# Reading a nanobody interface on a DUF3846 domain

The target is a DUF3846 domain-containing protein from a marine sediment metagenome; the sequence shown may be one domain of something longer. The binder is a nanobody, a single antibody domain of 124 residues. Residues are counted straight along each chain, not by an antibody numbering scheme.

Target sequence: MDAKPYVHKILKPDGTMVDCSPAGEYFTLEELRAAMDGGWVENINLSGGFVMIIDEEGRLKELPRNNLATELVGVPGVYIVGNALVCLDKGEELG

Starting binder sequence: QVQLVESGGGLVQAGGSLRLSCAASERLSSDYSMGWFRQAPGKEREFVAAIVLKIGIVDYADSVKGRFTISRDNNKNTISLQMNSLKPEDTAVYYCAAINSDKIGTSEEYYDHWGQGTQVTVSS

The two are predicted to dock like this:
């Protein structure tokens, strides 16, 4: 599934989306924690040079399943819970 | 072994600007995080800013937010610290640090690799 349409959007478990762009060139950790409702963050590689940011404690917090985010990851047996933010992978592969 | 070399330090008047750079001796994988710490005379080394190289997540100490900007050069194994609106309290030796982790830490014990430091002196 192509992640490009979802860049700089928080995908919510209820199926809604909220715009979330960094204020500067890069997301701050504070911005990402706010996008995850105060949680600590984890990143997941997506195909095509994209990354998904999620709450690393989401399963411990029993956050609701995020069906759209789970489809974007697209790995059998893997599911995403809570808010998910899609952004570009700015590593050496983007250069 | 990763080696880090800082540059750009110097003497500047309060309200002025400096840009620090840190070059890694080899191309770091995107799995690294890099940052800046500083140590004033008689003080412990304290966190200033850090960046996750892969996705560009940054963090800043409260004392520098809005004045300092960390960035990286996608093609040159270099991070920079743009320091604006400098104050005498910013006077310190600034150290570059790196860790093979995609997470940022604010404790000096978190980082595995350190540069030698560059002096920044802000005169009143």
């Amino acid at each position: 599934m192509d992640a490009k349409p979802y860049v700089h959007k928080i995908l919510k478990p209820d199926g809604t989306m909220v715009d979330c762009s960094p204020a500067g060139e890069y997301f701050t950790l504070e911005e990402l924690r706010a996008a995850m409702d105060g949680g600590w963050v984890e990143n997941i590689n997506l195909s095509g040079g994209f990354v998904m940011i999620i709450d690393e404690e989401g399963r411990l917090k029993e956050l609701p399943r995020n069906n759209l985010a789970t489809e974007l990851v697209g790995v059998p047996g893997v599911y995403i819970v809570g808010n998910a933010l899609v952004c570009l992978d700015k590593g050496e592969e983007l250069g | 072994q990763v080696q880090l070399v800082e540059s750009g330090g110097g003497l500047v008047q309060a309200g002025g600007s400096l840009r620090l750079s840190c070059a890694a001796s080899e191309r770091l994988s995107s799995d690294y995080s890099m940052g800046w710490f500083r140590q004033a005379p008689g003080k412990e080394r304290e966190f200033v800013a850090a960046i996750v190289l892969k996705i560009g997540i940054v963090d800043y100490a409260d004392s520098v937010k809005g004045r300092f900007t960390i960035s990286r050069d996608n093609n040159k194994n270099t991070i920079s610290l743009q320091m604006n609106s400098l104050k005498p309290e910013d006077t310190a030796v600034y150290y570059c640090a790196a860790i093979n982790s995609d997470k940022i830490g604010t404790s000096e014990e978190y980082y595995d690799h350190w540069g030698q430091g560059t002096q920044v002196t802000v005169s009143s």

The structures and the changes in binding described here are all computed; nothing has been measured at the bench.

## The site and the starting contacts

The target offers a mixed surface. Tyr26, Phe27 and Thr28 form a loop that leads into a helix carrying Leu29, Glu30 and Leu32. Beside them are strand residues, among them Val41, Asn43, Asn45, Val51 and Ile53, and a second loop with Asp89, Lys90 and Gly91.

Most of the binder's contacts come from CDR2. In the starting model, its Ile51 sits against the target's Tyr26, Ile55 against Asn43 and Val51, and Ile57 against Leu29 and Leu32. Lys54 forms a salt bridge with the target's Asp89, while Val58 pairs backbone to backbone with Phe27 and Leu29. From CDR3, Lys103 reaches the target's Glu56. This is the first working design, and each design below is compared with the working design of its moment.

## The middle of CDR2

The first design combines I51F/G56N/S101K. The binder's Ile51 rests on the target's Tyr26, Gly56 only grazes Tyr26 and Phe27, and Ser101, in CDR3, has no lasting contact with the target. Swap in I51F/G56N/S101K and the binder ends up, by prediction, far weaker. The model can't place this variant with any confidence, so its new contacts can't be read. With three edits made together, the contacts don't say which one does the damage. The working design stays as it was.

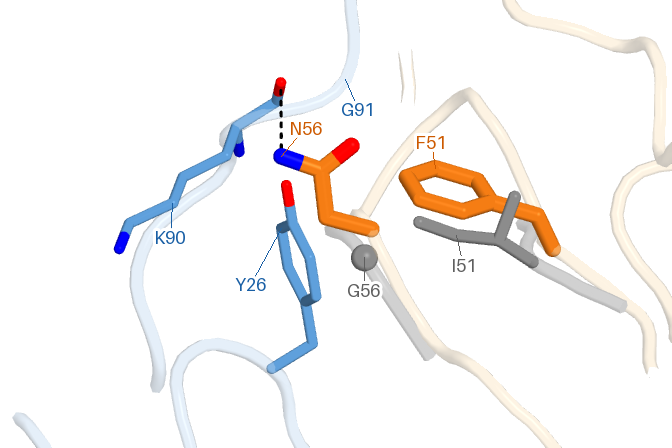
Close-up of I51F and G56N beside the target's Tyr26, Lys90 and Gly91, with old side chains in gray, new ones in orange and target residues in blue. These views use one predicted model apiece and draw its polar contacts as dashes; the text goes by what most predictions agree on, which may be fewer bonds.

Next comes a single edit, V58Y. Val58 is a small, greasy residue that touches the target's Tyr26 and Thr28 while its backbone bonds with Phe27 and Leu29. I'd call V58Y a clear loser for binding the target, as far as the prediction goes, and the drop is large. The variant has no dependable placement. Tyrosine is much bigger than valine, so a likely reason is that the space here is too small for it. The edit is dropped.

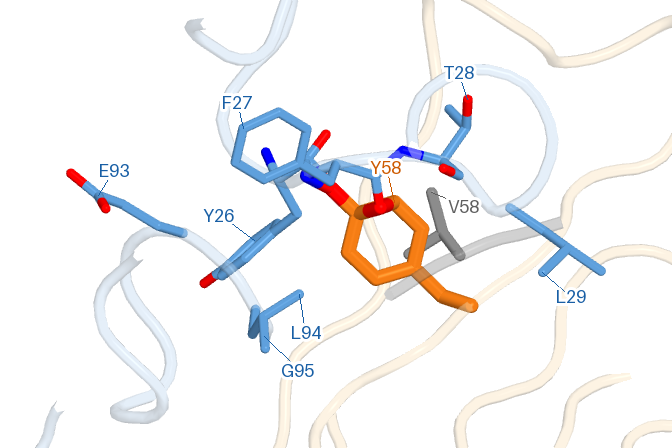
Close-up of V58Y with the target's Tyr26, Phe27, Thr28 and Leu29 among the residues drawn.

The neighbouring position gets I57W. Ile57 lies against the target's Leu29 and Leu32, a greasy contact on a greasy patch. The predicted affinity of the I57W variant, set against the working design, comes out far behind. Again the model offers no trustworthy pose. Tryptophan is also hydrophobic, so greasiness alone doesn't explain the loss; its extra bulk is the likelier problem. Ile57 stays.

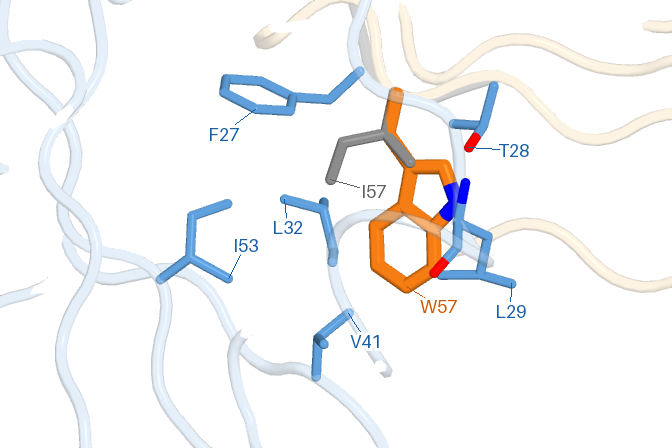
Close-up of I57W, laid onto the earlier design's pose, with the target's Phe27, Thr28, Leu29 and Leu32 among the residues drawn.

## Lys54 and the two ends of CDR2

K54A trims a long, positively charged side chain down to a small neutral one. Lys54 lies along the target's Asp89 and forms a salt bridge with it, and its backbone bonds with the backbones of Lys90 and Gly91. Outcome of K54A: it strongly destabilizes the complex with the target, according to the prediction. The variant's pose is too uncertain to read. Alanine has no charge to offer Asp89, so the lost salt bridge is a reasonable suspect. Lys54 remains in the working design.

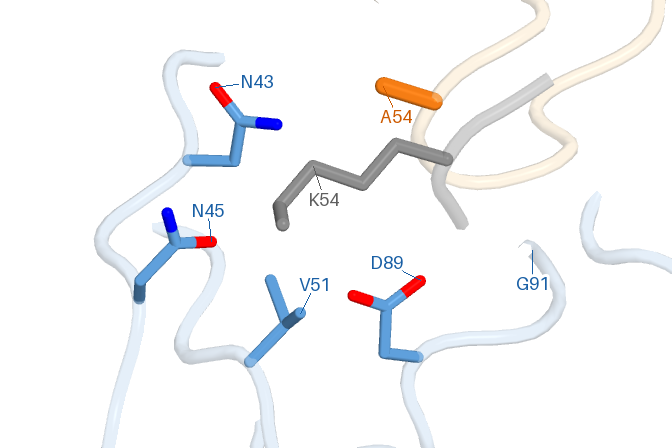
Close-up of K54A with the target's Asn43, Asn45, Val51, Asp89 and Gly91.

The next design spreads out, with S30H/G56F/D59V. Ser30, in CDR1, lightly brushes the target's Gly91, Glu92 and Glu93. Gly56 grazes Tyr26 and Phe27, and Asp59 sits against Leu29. If S30H/G56F/D59V is introduced into the binder, binding to the target is predicted to weaken greatly. No reliable pose comes back. Two of the new side chains are much larger than the ones they replace, which may crowd the interface, but the three effects can't be separated. None of the edits is kept.

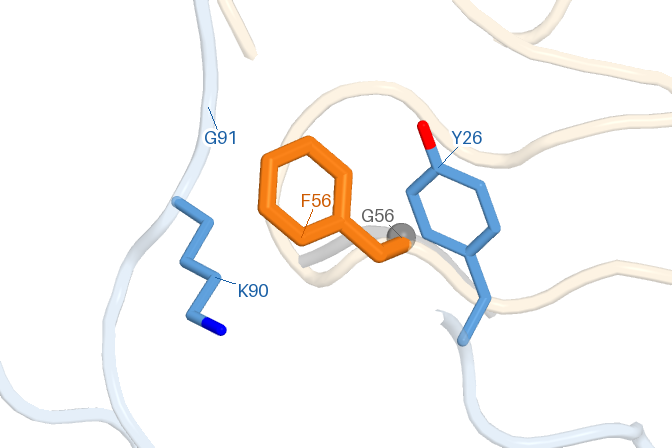
Close-up of G56F beside the target's Tyr26, Lys90 and Gly91.

I51F/G56N/I57L changes three CDR2 positions together. At this point Ile51 touches the target's Tyr26, Gly56 has only slight contact with Tyr26 and Phe27, and Ile57 covers Leu29 and Leu32. I51F/G56N/I57L leaves the binder a far stronger binder, by prediction. Phe51 still sits on Tyr26, Asn56 now lies against Tyr26 and Lys90, and Leu57 meets Phe27, Thr28 and Leu32. Elsewhere, the binder's Ile55 trades Asn43 for Cys87 and Ile104 gains Leu29, while the side chains of Arg72 and Lys103 lose their hydrogen bonds to the backbones of Lys90 and Val41. A plausible reading is that fuller contact around Tyr26 outweighs those losses, though the credit belongs to the trio. All three edits carry forward into a new working design.

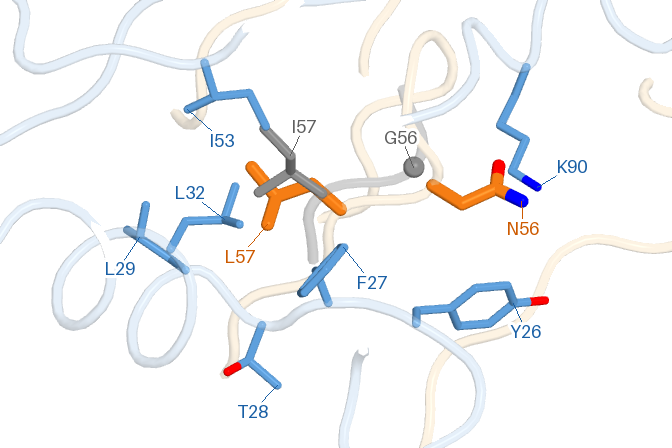
Close-up of I57L and G56N with the target's Tyr26, Phe27, Thr28, Leu32 and Lys90 among the residues drawn.

## CDR2 beside the tip of CDR3

K54R/L57W/D102Y starts from that updated binder. Lys54 now hydrogen-bonds with the target's Asn45 and touches Val51, as well as holding its salt bridge with Asp89. Leu57 meets Phe27, Thr28 and Leu32, and Asp102, in CDR3, makes only slight contact with Asn43. Swap in K54R/L57W/D102Y and the binder ends up much weaker in the prediction, without a confident placement. Arginine keeps the positive charge, so loss of charge can't be the reason. The bulk of tryptophan at 57 is one suspect, but the design doesn't isolate it. The working design is unchanged.

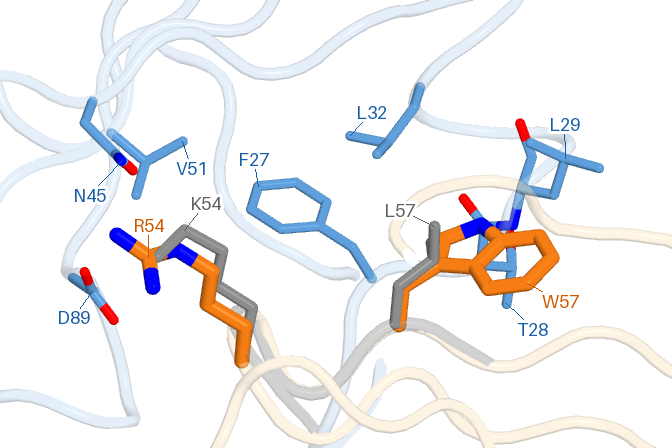
Close-up of K54R and L57W, laid onto the earlier design's pose, with the target's Phe27, Leu32, Asn45 and Asp89 among the residues drawn.

N56Y/V58P/I104T follows. Asn56 touches the target's Tyr26 and Lys90, Val58 sits by Tyr26 and Thr28 with its backbone bonded to Phe27 and Leu29, and Ile104, in CDR3, rests on Leu29. I'd call N56Y/V58P/I104T a loser for binding the target, with a large predicted drop. The pose is not reliable enough to show new contacts. Proline can make fewer backbone hydrogen bonds than other residues, so V58P may disturb the pairing there, though the other two edits could share the blame. All three are set aside.

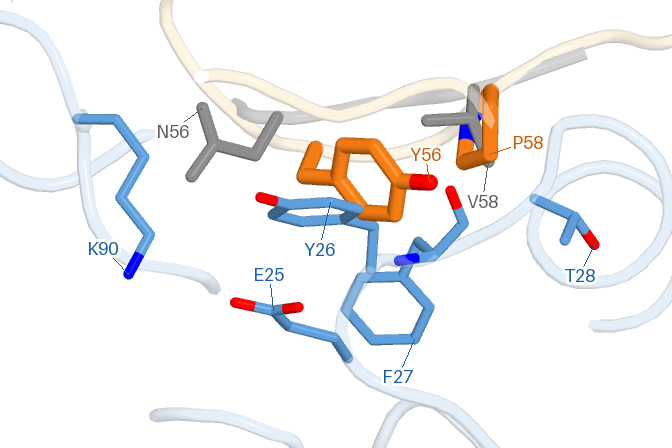
Close-up of N56Y and V58P, laid onto the earlier design's pose, with the target's Tyr26, Phe27, Thr28 and Lys90 among the residues drawn.

F51I/V58T/D102E makes three modest changes in size. Phe51 faces the target's Tyr26, Val58 touches Tyr26 and Thr28 beside its backbone bonds, and Asp102 just reaches Asn43. The predicted affinity of the F51I/V58T/D102E variant, set against the working design, comes out far behind. Its contacts can't be read with confidence. F51I gives up an aromatic ring next to Tyr26 and V58T adds polarity, and either might contribute. The contacts don't settle which matters, and the working design holds.

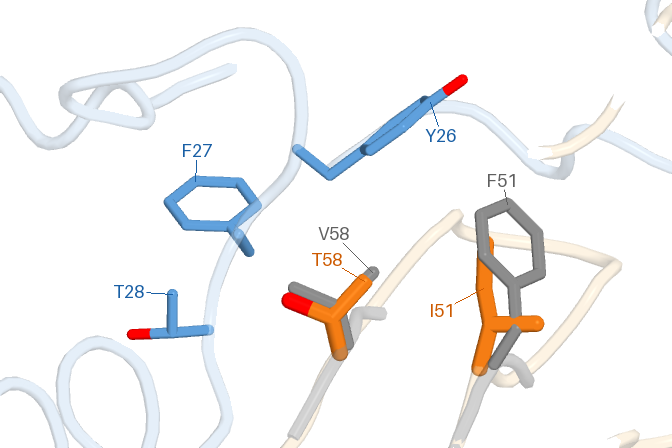
Close-up of V58T and F51I, laid onto the earlier design's pose, with the target's Tyr26, Phe27 and Thr28.

I55R/V58K/D59S puts two positive charges into CDR2 and removes a negative one. Ile55 lies among the target's Val51, Ile53 and Cys87, Val58 keeps its place by Tyr26 and Thr28, and Asp59 touches Leu29. Outcome of I55R/V58K/D59S: a complex with the target that is predicted to be much less stable. The model finds no firm pose. Long charged side chains are a poor match for the mostly greasy surroundings of Ile55, which probably counts against I55R, but the design tests all three edits at once. None is carried forward.

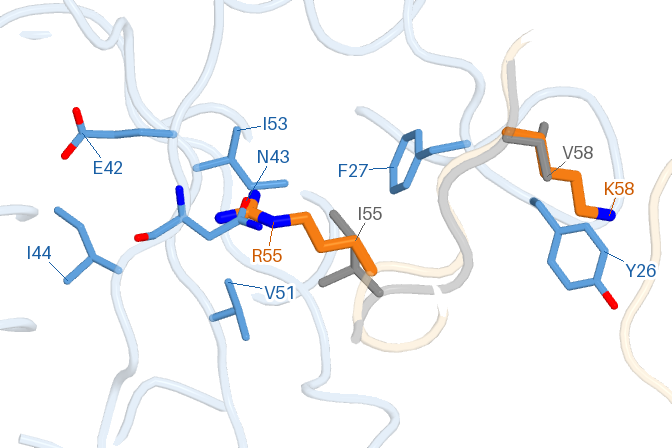
Close-up of I55R and V58K, laid onto the earlier design's pose, with the target's Tyr26, Phe27, Val51 and Ile53 among the residues drawn.

## CDR1 at the Gly91 edge

S30Q is a single edit in CDR1. In the working design, the small Ser30 sits against the target's Gly91. If S30Q is introduced into the binder, binding to the target is predicted to weaken by a large margin. Here some contacts can be followed. Gln30 has no lasting contact with the target, and the binder's Lys54 loses both its salt bridge with Asp89 and its backbone bond with Lys90. Ile55 picks up Asn43 but lets go of Cys87. Glutamine is longer than serine, so it may not fit the same close contact; the losses at Lys54 are consistent with the weaker prediction. Ser30 stays.

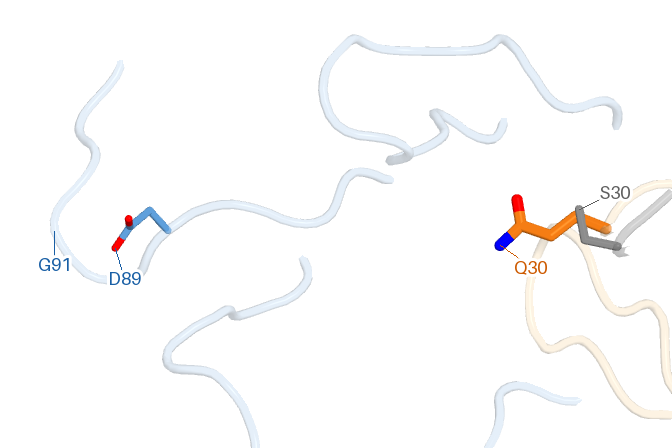
Close-up of S30Q beside the target's Asp89 and Gly91.

## Between CDR2 and CDR3

I55S/L57F/K103I touches both loops. Ile55 is surrounded by the target's Val51, Ile53 and Cys87, Leu57 lies on Phe27, Thr28 and Leu32, and Lys103 forms a salt bridge with Glu56. I55S/L57F/K103I leaves the binder a much weaker binder, the prediction says, and no dependable pose. Serine offers less greasy surface than isoleucine, and isoleucine can't replace the charge of lysine opposite Glu56. Both losses are plausible causes, but neither is isolated. The working design remains in place.

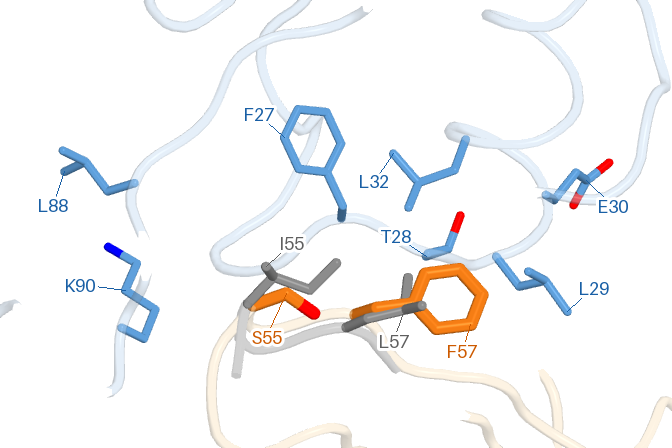
Close-up of I55S and L57F, laid onto the earlier design's pose, with the target's Phe27, Thr28, Leu29 and Leu32 among the residues drawn.

In D59W/D102V/I104V, Asp59 and Ile104 both start out against the target's Leu29, while Asp102 has a slight contact with Asn43. Swap in D59W/D102V/I104V and the binder is predicted to end up far weaker. There is no confident arrangement to inspect. I104V is a small trim between greasy residues, whereas D59W is a large jump in size, so crowding near Leu29 is a fair guess. The guess remains untested on its own, and the edits are dropped.

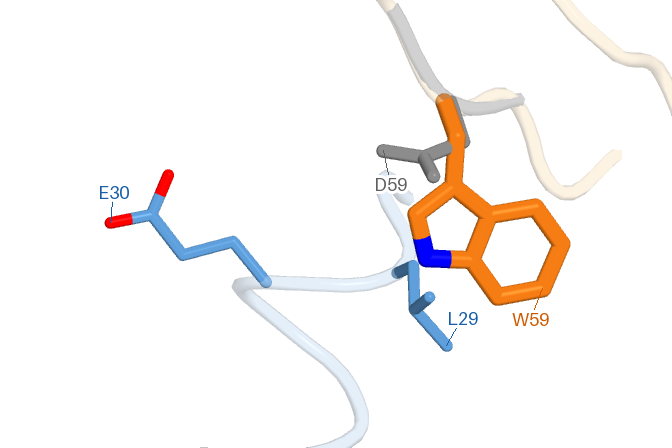
Close-up of D59W, laid onto the earlier design's pose, with the target's Leu29 and Glu30.

L53E/V58I/K103Y comes next. Leu53 has a faint contact with the target's Lys90, Val58 has its usual place by Tyr26 and Thr28, and Lys103 pairs with Glu56. I'd call L53E/V58I/K103Y a heavy loser for binding the target, on the prediction alone. The variant can't be placed reliably. Glu53 would bring a negative charge near a positive one, so that edit doesn't explain the result in any obvious way. K103Y removes the charge that faces Glu56, which is a likelier contributor. Nothing here carries forward.

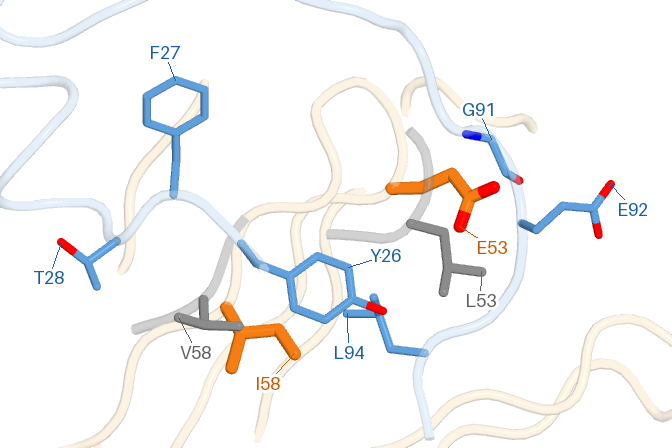
Close-up of V58I and L53E with the target's Tyr26, Phe27, Thr28 and Gly91 among the residues drawn.

K54L/N56D/D102L alters charge at all three of its positions. Lys54 holds the target's Asp89 and also bonds with Asn45, Asn56 touches Tyr26 and Lys90, and Asp102 reaches lightly toward Asn43. The predicted affinity of the K54L/N56D/D102L variant, set against the working design, comes out well behind. No new contacts can be trusted. Leucine keeps some length but has no charge for Asp89, so K54L is a natural suspect, even if its share can't be measured here. Lys54, Asn56 and Asp102 all stay.

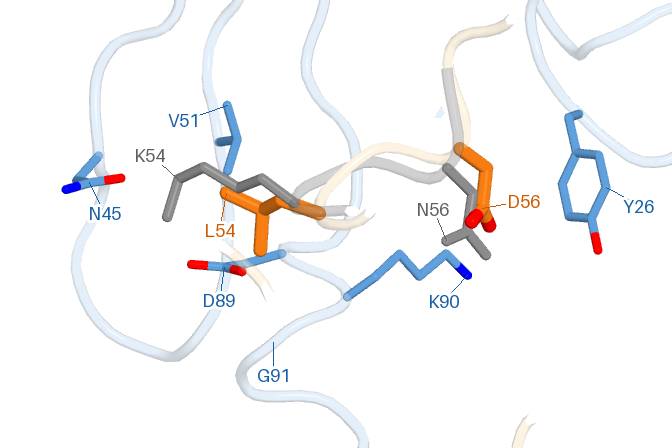
Close-up of K54L and N56D, laid onto the earlier design's pose, with the target's Tyr26, Asn45, Asp89 and Lys90 among the residues drawn.

N56E/V58T/D102P works on similar ground. Asn56 lies against the target's Tyr26 and Lys90, Val58 against Tyr26 and Thr28, and Asp102 near Asn43. Outcome of N56E/V58T/D102P: the complex with the target is strongly destabilized in the prediction, and its pose is unclear. A negative charge at 56 might be expected to suit Lys90, so simple charge matching doesn't account for the loss. The contacts leave the cause open, and the working design is kept.

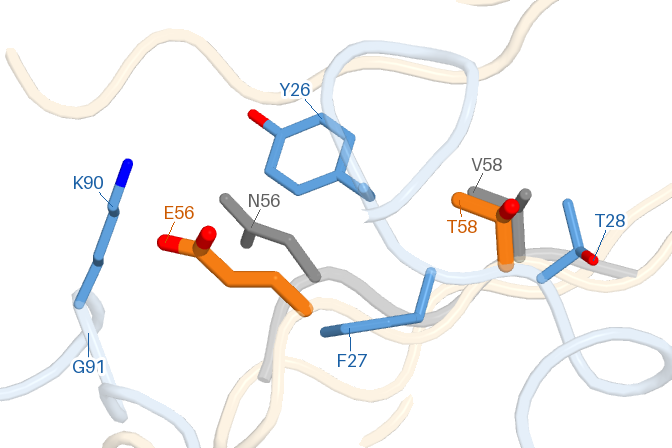
Close-up of V58T and N56E with the target's Tyr26, Phe27, Thr28, Lys90 and Gly91.

## CDR3 one residue at a time

D102K reverses the charge of a residue whose only contact is a slight one with the target's Asn43. If D102K is introduced into the binder, binding to the target is expected to weaken severely. The model can't settle on a pose. Such a weak contact gives little reason for so large a drop, and Asn43 carries no charge of its own, so the result stays unexplained. Asp102 remains.

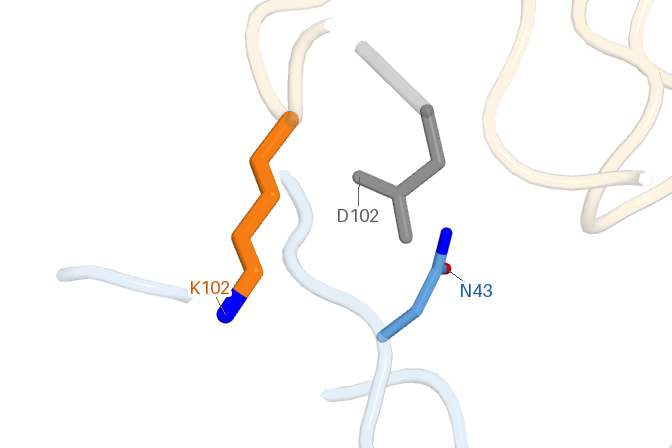
Close-up of D102K, laid onto the earlier design's pose, with the target's Asn43.

G105K, also in CDR3, replaces the smallest residue with a long, positively charged one. Gly105 has no lasting contact with the target. G105K leaves the binder a stronger binder, by prediction, and the gain is plain. Lys105 makes no lasting contact with the target either, so the interface doesn't show where the benefit comes from. The edit joins the working design.

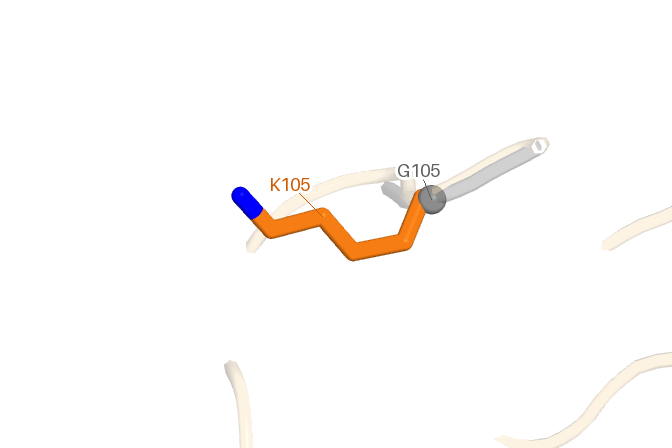
Close-up of G105K, with no target residue close enough to be drawn.

That makes the last working design the best overall. It carries I51F/G56N/I57L/G105K and is predicted to bind far more strongly than the starting nanobody, through an interface modelled with confidence.

Final binder sequence: QVQLVESGGGLVQAGGSLRLSCAASERLSSDYSMGWFRQAPGKEREFVAAFVLKINLVDYADSVKGRFTISRDNNKNTISLQMNSLKPEDTAVYYCAAINSDKIKTSEEYYDHWGQGTQVTVSS

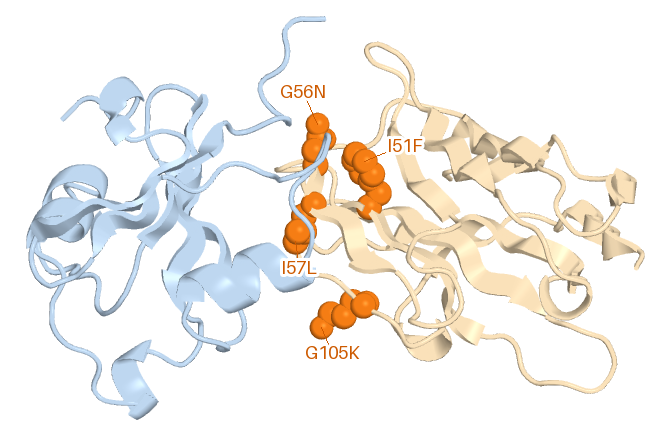
The whole final complex, with the target in pale blue, the binder in pale orange and the side chains that differ from the start as orange spheres.

## What this target wants from a binder

The predictions favor a CDR2 that lies along Tyr26 to Leu32 and reaches across to Asp89. At 54 they favor lysine, whose positive charge answers the target's Asp89. Alanine fails there on its own; arginine and leucine fail only in company, so arginine isn't clearly ruled out.

At 58, keep valine: small, greasy and bonded through its backbone to Phe27 and Leu29. Tyrosine is predicted to be harmful by itself, and every other replacement tried sits in a losing combination. At 57 a mid-sized greasy residue looks best. Leucine belongs to the winning trio, while tryptophan loses alone in the starting binder. Phenylalanine at 51 and asparagine at 56 suit the surface around Tyr26 and Lys90 as part of that same trio, but they also appear together in a losing design, so they are no guarantee by themselves.

Position 55 probably wants a greasy side chain among Val51, Ile53 and Cys87, and 103 a positive one facing Glu56, though the evidence for both comes from combined edits. Serine at 30 should stay small beside Gly91, since glutamine alone is costly. Aspartate at 102 is best left alone, even though its contacts don't explain why, and lysine at 105 helps for reasons the interface doesn't show.

What to avoid, on these predictions, is bulk at 57 and 58, loss of the charge at 54, and casual changes to several contact residues at once.